The starting design is an antibody Fv that sits across a strand and a helix of a bacterial phosphocarrier protein, HPr. All structures and effects on binding described here come from structure prediction, so they are plausible estimates rather than measurements.

Target: MLERKITIQNKLGIHARPASLLAKEAIKFKSQCFVIKKGNKFNCKSIMSILSMGGKQGEEVSLEILGEDEREAFESLIALFESNFGE

Starting design: VH: EVQLVESGAEVKKPGSSVKVSCKASGDISSFKAVSWVRQAPGQGLEWMGGIIPIVGTANYAQKFQGRVTITADESTSTAYMELSSLRSEDTAVYYCARVGLLTTKGNKIRYALDVWGQGTTVTVSS VL: QSALTQPASVSGSLGQSVTISCTGSSSDFGDDNSISWYQQHPGKAPNLMIYDTNRASGVSNRFSGSKSGNTASLTISGLQAEDEADYYCSSTKNLTNAVFGGGTKLTVL

The predicted pose of the binder on its target:
């Protein structure tokens, strides 16, 4: 399992576009991919799960990846978060 | 293992621009973030900026904002740094370095510049 | 200039220990920031030695890192001639945000 804390910097938070990009990237991997917010797990492979998280600018979340390809998954997903999904 | 190979040395006139390339080879699956660091003769290391190639998002040190442009081509695992309006004080060695994702015993990921290019000497002379 | 403060030079005798300090702001030393140390011999690219308290692959156990408050330290024990080099600390906040210290020249007497 790999994990890292991230601060959301998108002005509109994790809205439909970031959620779509995150889910599209996450489904490429066999690993379980979660964002943890205030102790609750949100599935990175589900746009609806990500949107229900309601991540706002300035909020801290954790990326948590577990599986046989966890290294590759983590590297790809953390790059999306830290690039603010291109916004 | 990853290797970073930079483009060759350049001699430039003041007021011109230089574009240095940095190509990753070997295990290219780990080419997720690249920093550019320069070192003037007899001086220390100076972080210039970095890029995340998958989206093309770049960030720059305030000192270089407006003069530096960092780009990348994920399909060729190559990053580029272009510095414009060159002055004599821009004479330096320009390094690219991969931002490595390094594990600790507690499953936490740390970042460090774990693979460095050989450096590109840029000389600015009139 | 750099945001991290290092002594300009330190020296030690063969077989002794030296410690190089690195001090920054609370933002440079946040919980998720990595404080790393690089060794550079003349004419060569820097090499990663330490990230926080961990040694990079292949680095001798004579090198150790520590961190307390807004200060990090690199300690080199059993000094050898080849340890004579420049040493830089760096704080890496995220994949596209880093800063270096001014560097420390280590002289082995």
């Amino acid at each position: 399992m790999l994990e890292r804390k991230i601060t959301i910097q998108n002005k509109l938070g994790i809205h439909a576009r970031p959620a779509s990009l995150l889910a599209k990237e996450a489904i490429k991997f066999k690993s379980q991919c979660f964002v943890i917010k205030k102790g609750n797990k949100f599935n990175c492979k589900s746009i609806m799960s990500i949107l229900s998280m309601g991540g706002k600018q300035g909020e801290e979340v954790s990326l948590e990846i577990l599986g046989e390809d966890e290294r590759e998954a983590f590297e790809s997903l953390i790059a999306l978060f830290e690039s603010n999904f291109g916004e | 293992e990853v290797q970073l190979v930079e483009s060759g040395a350049e001699v430039k006139k003041p007021g011109s621009s230089v574009k240095v390339s940095c190509k990753a080879s070997g295990d290219i699956s780990s080419f997720k973030a690249v920093s550019w660091v320069r070192q003037a003769p007899g001086q220390g290391l100076e972080w210039m900026g970095g890029i995340i190639p998958i989206v093309g998002t770049a960030n720059y040190a305030q000192k270089f904002q407006g003069r530096v442009t960092i780009t990348a081509d994920e399909s060729t695992s190559t990053a580029y740094m272009e510095l414009s309006s060159l002055r004599s004080e821009d004479t330096a060695v320009y390094y690219c370095a991969r931002v490595g994702l390094l594990t600790t015993k507690g499953n936490k990921i740390r970042y460090a510049l774990d693979v460095w290019g050989q450096g590109t000497t840029v000389t600015v002379s009139s | 200039q750099s945001a991290l403060t290092q002594p300009a030079s330190v020296s030690g005798s063969l077989g002794q220990s030296v410690t190089i300090s690195c001090t920054g702001s609370s933002s440079d030393f946040g919980d998720d920031n990595s404080i790393s140390w690089y060794q550079q011999h003349p004419g060569k690219a820097p090499n990663l030695m330490i990230y926080d308290t961990n040694r990079a692959s292949g680095v001798s156990n004579r090198f150790s890192g520590s961190k307390s408050g807004n200060t990090a330290s690199l300690t080199i024990s059993g000094l050898q001639a080849e340890d004579e080099a420049d040493y830089y600390c760096s704080s890496t906040k995220n994949l596209t945000n880093a800063v270096f210290g001014g560097g420390t020249k280590l002289t082995v007497l």

Residues are numbered sequentially along each chain. CDR-H3 runs beside the target's first strand, where heavy N107 and I109 pair with the backbone of E3, while heavy Y111 spans target R4 and E82. CDR-H2 covers the end of the helix around target S83, and the light chain reaches target R4, K5 and E82.

## Trial 1

Heavy I52 rests on target A79, E82 and S83, light K93 has a backbone hydrogen bond with R4, and light N94 grazes E82. What do heavy I52W, light K93Q and light N94Y do together?

Result: A large predicted loss, with no reliable placement of the antibody. Tryptophan may be too bulky against the helix, though any of the replacements could be responsible. The starting design remains the current lead.

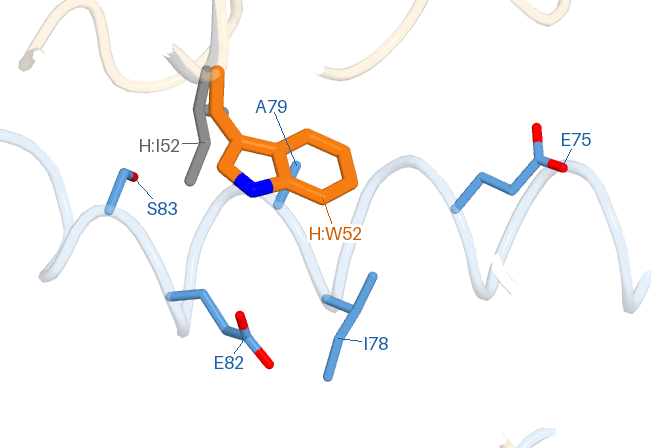
Heavy I52W overlaid on the earlier pose near target A79, E82 and S83, with the old side chain gray, the new one orange and target residues blue. Here and below, any dashes link polar atoms that lie close in one sampled model; some don't hold up in repeat predictions, and the text doesn't count them.

## Trial 2

Heavy I109 lies against target L2 and F74 while its backbone bonds to E3 and R4. How does heavy I109R fare?

Result: The calculation strongly disfavors it and settles on no clear complex. The likely reason is the cost of burying a long, charged side chain against a hydrophobic patch.

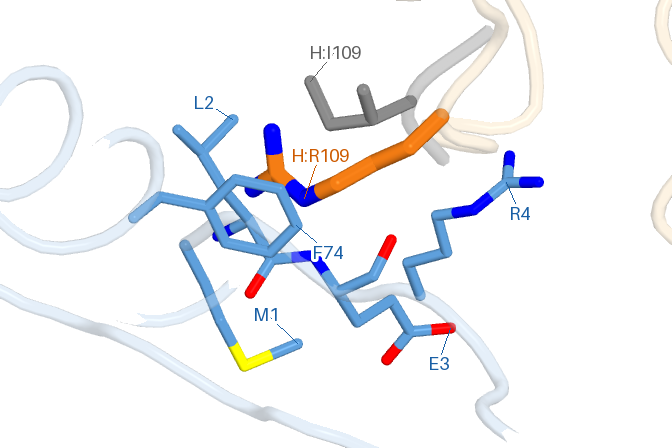
Heavy I109R overlaid on the earlier pose, with target L2, E3, R4 and F74.

## Trial 3

Heavy Y111 touches target R4 and E82 and hydrogen bonds to both. What happens with heavy Y111L?

Result: It is predicted to be deleterious. Leucine still touches R4 but loses the hydrogen bonds and the E82 contact, and a new contact between light L95 and target I78 does not compensate. Tyrosine's reach and hydroxyl appear to suit this charged spot.

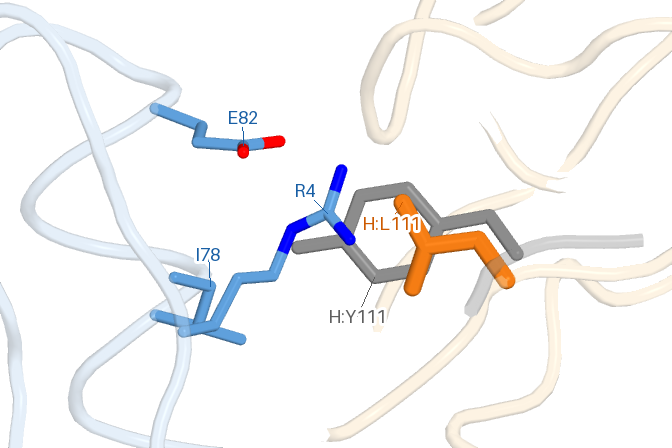
Heavy Y111L beside target R4, I78 and E82.

## Trial 4

Heavy K32 touches target E75. Heavy L101 lies on F74 and E75 with a backbone hydrogen bond to R71, and heavy I109 covers L2 and F74. What follows from heavy K32Y, L101E and I109D?

Result: The combination is predicted to be strongly deleterious and yields no dependable pose. Placing carboxylates beside hydrophobic F74 and acidic E75 is a plausible cause, but the individual effects cannot be separated.

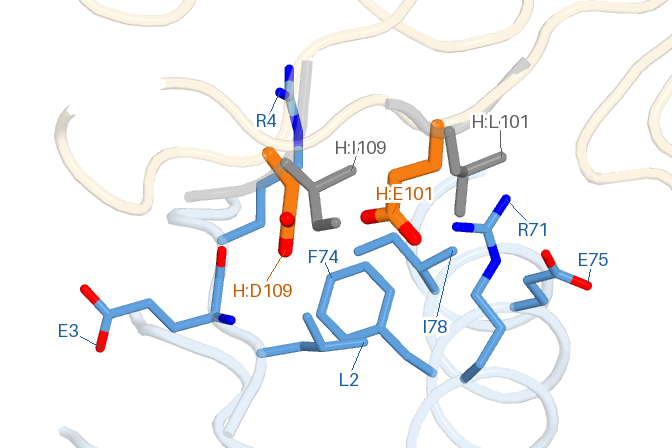
Heavy L101E and I109D overlaid on the earlier pose, with target L2, R71, F74 and E75.

## Trial 5

Heavy T57 touches target S83 and hydrogen bonds to its backbone. Heavy K32 and L101 both meet E75, and the leucine also contacts R71 and F74. How do heavy K32S, T57L and L101H change things?

Result: They bring a large predicted loss, and the antibody's position becomes uncertain. Leucine lacks threonine's hydroxyl, serine is much shorter than lysine, and histidine is more polar than leucine. Any of these differences could contribute.

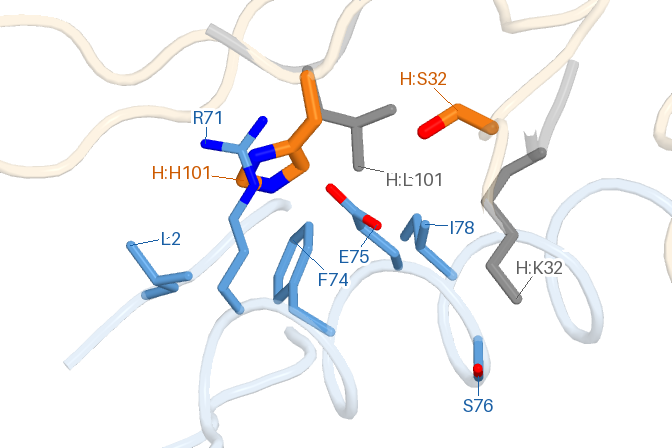
Heavy L101H and K32S overlaid on the earlier pose, with target R71, F74 and E75.

## Trial 6

Heavy S30 only brushes target E75, as light N94 does E82, while heavy Y111 hydrogen bonds to R4 and E82. What is the effect of heavy S30D, heavy Y111D and light N94L?

Result: The set is strongly disfavored by the calculation, which finds no trustworthy pose. The aspartates may be repelled by target E75 and E82, and losing the tyrosine probably costs something too, as in trial 3.

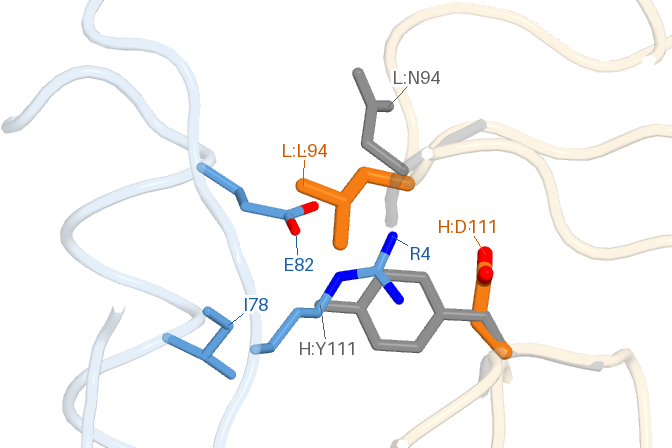
Heavy Y111D and light N94L overlaid on the earlier pose, with target R4, I78 and E82.

## Trial 7

Heavy N107 touches target M1 and pairs backbone to backbone with E3. What does heavy N107D do?

Result: It is predicted to be neutral and is not kept. Aspartate makes the same contacts, presumably because backbone pairing depends little on this side chain.

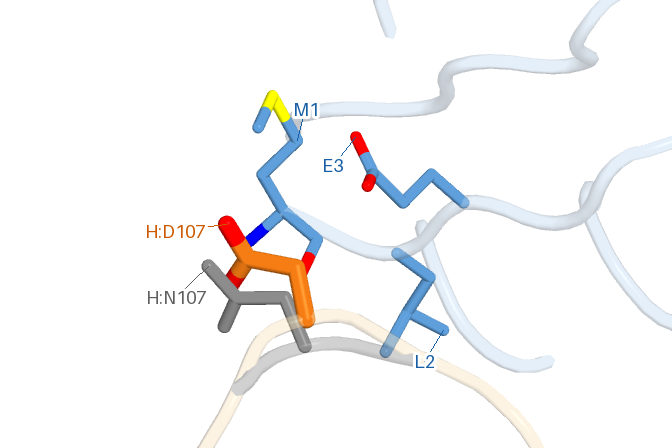
Heavy N107D beside target M1, L2 and E3.

## Trial 8

Heavy N107 is still in place against target M1 and the backbone of E3. What about a hydrophobic replacement, heavy N107I?

Result: The prediction is essentially unchanged, so the starting design is still the current lead. Isoleucine keeps those contacts and adds packing against E3, apparently too little to matter.

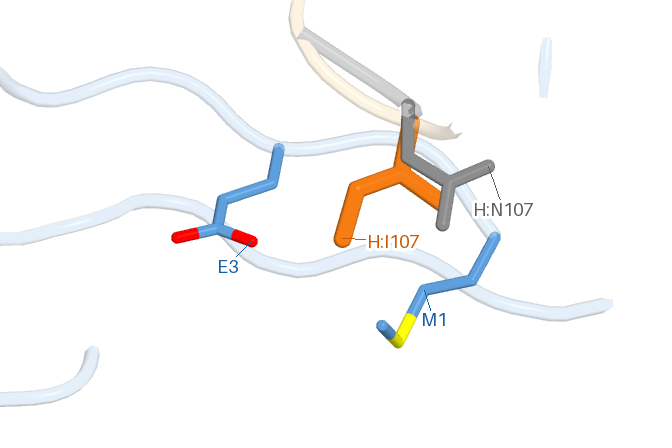
Heavy N107I beside target M1 and E3.

## Trial 9

Heavy V55 rests on target S83 at the end of the helix. How does heavy V55T fare?

Result: A large predicted gain makes this variant the current lead. Threonine stays against S83, hydrogen bonds to it and also touches target G86. It has nearly valine's shape, with a hydroxyl in place of a methyl, so it probably satisfies a polar neighbor without disturbing the fit.

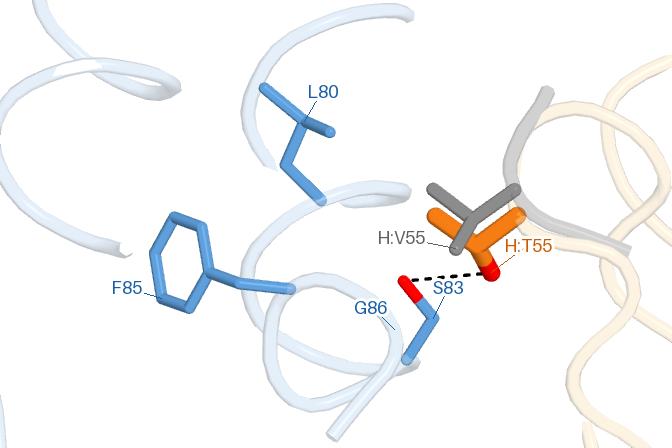
Heavy V55T with target L80, S83, F85 and G86.

## Trial 10

Heavy L101 contacts target R71, F74 and E75. Light D32 and K93 each have a backbone hydrogen bond with target R4, and the aspartate also touches K5. What comes of heavy L101W, light D32Y and light K93E?

Result: Together they are predicted to be strongly deleterious. The tryptophan lies against target L2, R71, F74 and E75 and hydrogen bonds to E75, but the backbone bond to R71 is gone. Light E93 keeps its bond to R4, whereas light Y32 retains only the K5 contact. Heavy N107 also loses its hold on M1 and E3, which suggests that the tip of CDR-H3 shifts. New contacts at one position can come with losses elsewhere.

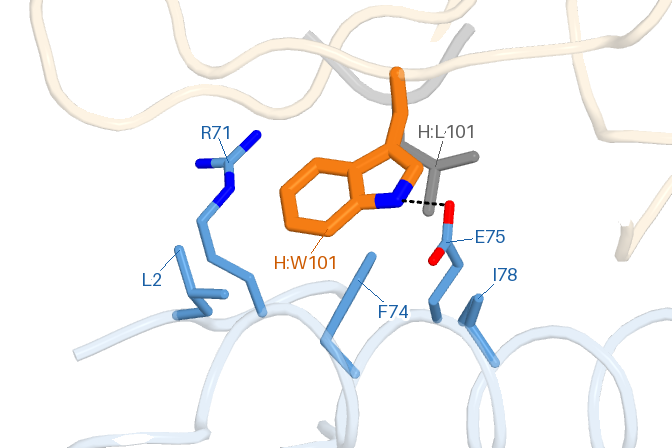
Heavy L101W among target L2, R71, F74 and E75.

## Trial 11

In the current lead, heavy I109 covers target L2 and F74 and its backbone bonds to R4, but its earlier pairing with E3 is absent. What does heavy I109V do?

Result: The calculation favors it, and it joins heavy T55 in the current lead. Valine keeps those contacts and regains the backbone pairing with E3. A slightly smaller hydrophobic side chain may let the strands settle closer together.

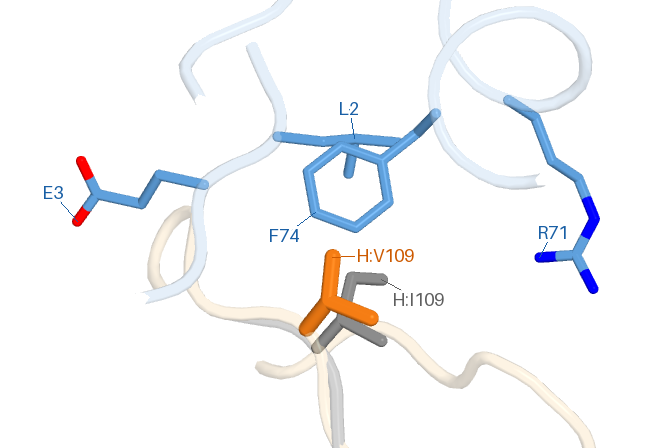
Heavy I109V with target L2, E3, R71 and F74.

## Trial 12

Heavy T104 lies in CDR-H3 but has no persistent contact with the target. What happens with heavy T104I?

Result: The replacement is predicted to be neutral and is not carried forward. Isoleucine does not engage the target either, which probably explains the lack of effect.

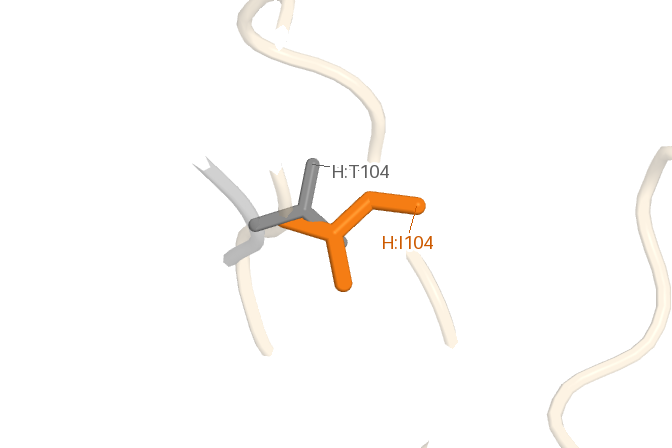
Heavy T104I, with no target residue near enough to draw.

## Trial 13

Heavy K108 makes only glancing contact with target E3. How does heavy K108R compare?

Result: There is no appreciable predicted gain or loss, and lysine stays. The arginine comes near target K5, which is also positive, but any repulsion seems minor.

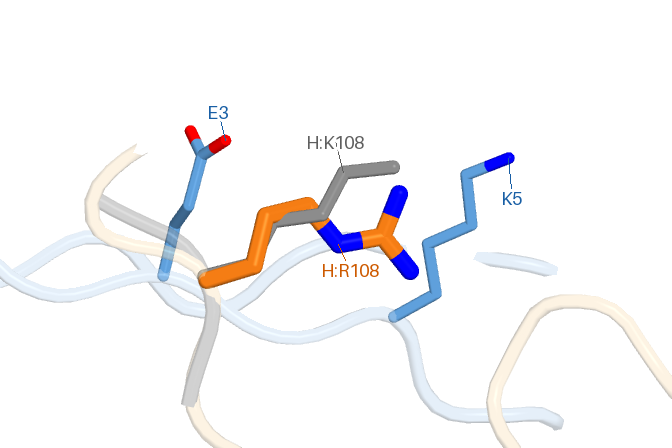
Heavy K108R near target E3 and K5.

## Trial 14

Heavy V109 sits on target L2 and F74, with its backbone bonded to E3 and R4. What is the effect of heavy V109D?

Result: It is strongly disfavored by the calculation, and no convincing complex emerges. With arginine in trial 2, both signs of charge have now given large predicted losses here, so the patch most likely needs a nonpolar partner. Aspartate is also a poor strand former.

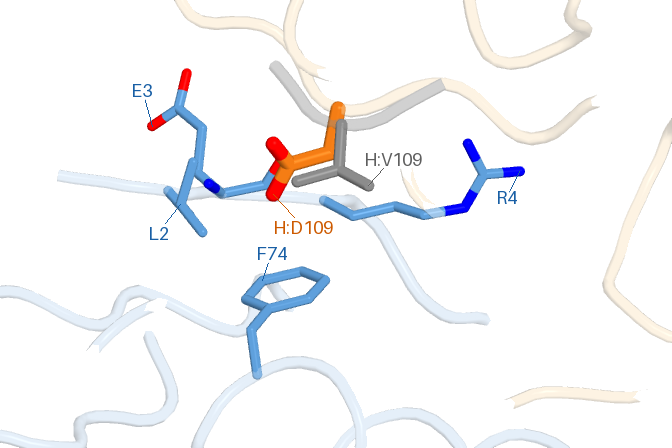
Heavy V109D overlaid on the earlier pose, with target L2, E3, R4 and F74.

## Trial 15

Heavy S30 grazes target E75, heavy T104 has no lasting contact, and heavy N107 rests on M1 and E3 while pairing with the E3 backbone. What do heavy S30R, T104I and N107Y do together?

Result: They are predicted to be beneficial, and all enter the current lead. The arginine touches target R71 and E75, forming a salt bridge with E75 despite the like charge of R71. The isoleucine stays out of contact, the tyrosine keeps asparagine's contacts, and heavy V109 now also packs against R4. Either the salt bridge or the broad aromatic ring could explain the gain, and this trial cannot distinguish them.

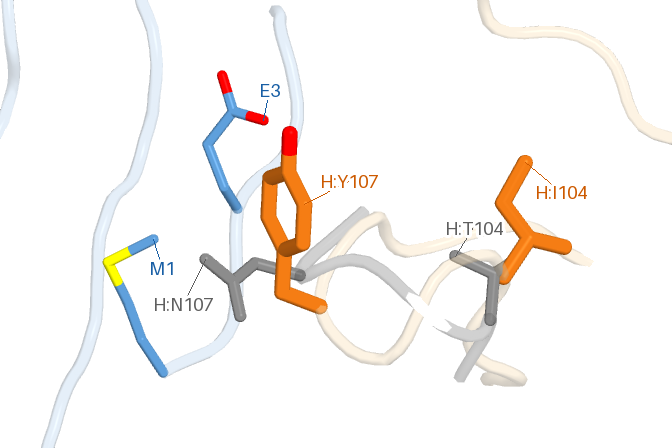
Heavy N107Y and T104I, with target M1 and E3.

## Trial 16

Heavy R30 now lies against target R71 and forms a salt bridge with E75. What happens when heavy R30S restores the serine?

Result: The reversal is predicted to be neutral, and the current lead keeps arginine. Serine hardly reaches E75, so the salt bridge seems to add little, perhaps because repulsion from R71 offsets it. Since heavy T104I alone is also neutral, heavy N107Y is the likeliest source of the previous gain, although it is never tested alone.

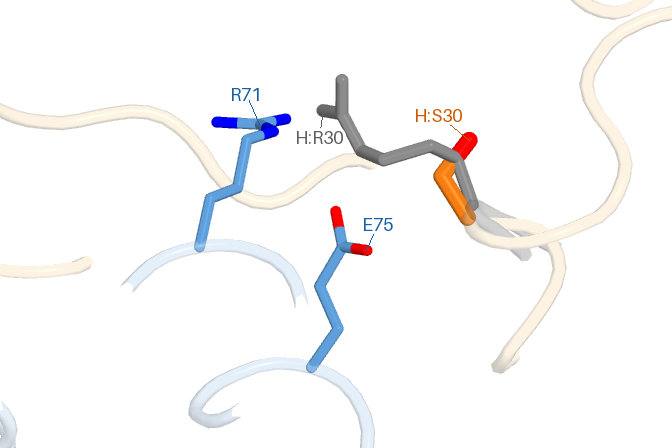
Heavy R30S near target R71 and E75.

## What the target wants

The best design overall comes from trial 15. It carries heavy S30R, V55T, T104I, N107Y and I109V, and shows a large predicted gain over the start, with a confidently modelled interface.

Final design: VH: EVQLVESGAEVKKPGSSVKVSCKASGDISRFKAVSWVRQAPGQGLEWMGGIIPITGTANYAQKFQGRVTITADESTSTAYMELSSLRSEDTAVYYCARVGLLTIKGYKVRYALDVWGQGTTVTVSS VL: QSALTQPASVSGSLGQSVTISCTGSSSDFGDDNSISWYQQHPGKAPNLMIYDTNRASGVSNRFSGSKSGNTASLTISGLQAEDEADYYCSSTKNLTNAVFGGGTKLTVL

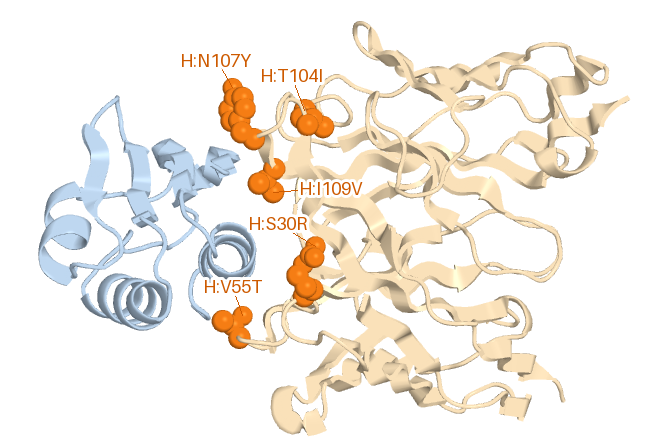
The whole final complex, with the target pale blue, the binder pale orange and side chains that differ from the start as orange spheres.

The predictions favor a CDR-H3 that pairs with the target backbone at E3 and covers L2 and F74 with a compact hydrophobic residue at heavy 109, valine in preference to isoleucine. Heavy 107 keeps its backbone pairing with varied side chains, and tyrosine is probably the best of those tried. Hydroxyl groups are favored where the surface is polar: threonine at heavy 55 against target S83, and tyrosine at heavy 111 between R4 and E82.

Heavy K32, I52, T57 and L101 and light D32 and K93 also contact the target. They are replaced only in disfavored combinations, so keeping them is prudent, though their individual importance is unresolved. The peripheral heavy positions 30, 104 and 108 are indifferent to the single replacements tried.

The predictions argue most clearly against charge at heavy 109, and also against removing the tyrosine at heavy 111. More tentatively, they discourage tryptophan at heavy 52 or 101 and acidic side chains facing target E75 and E82.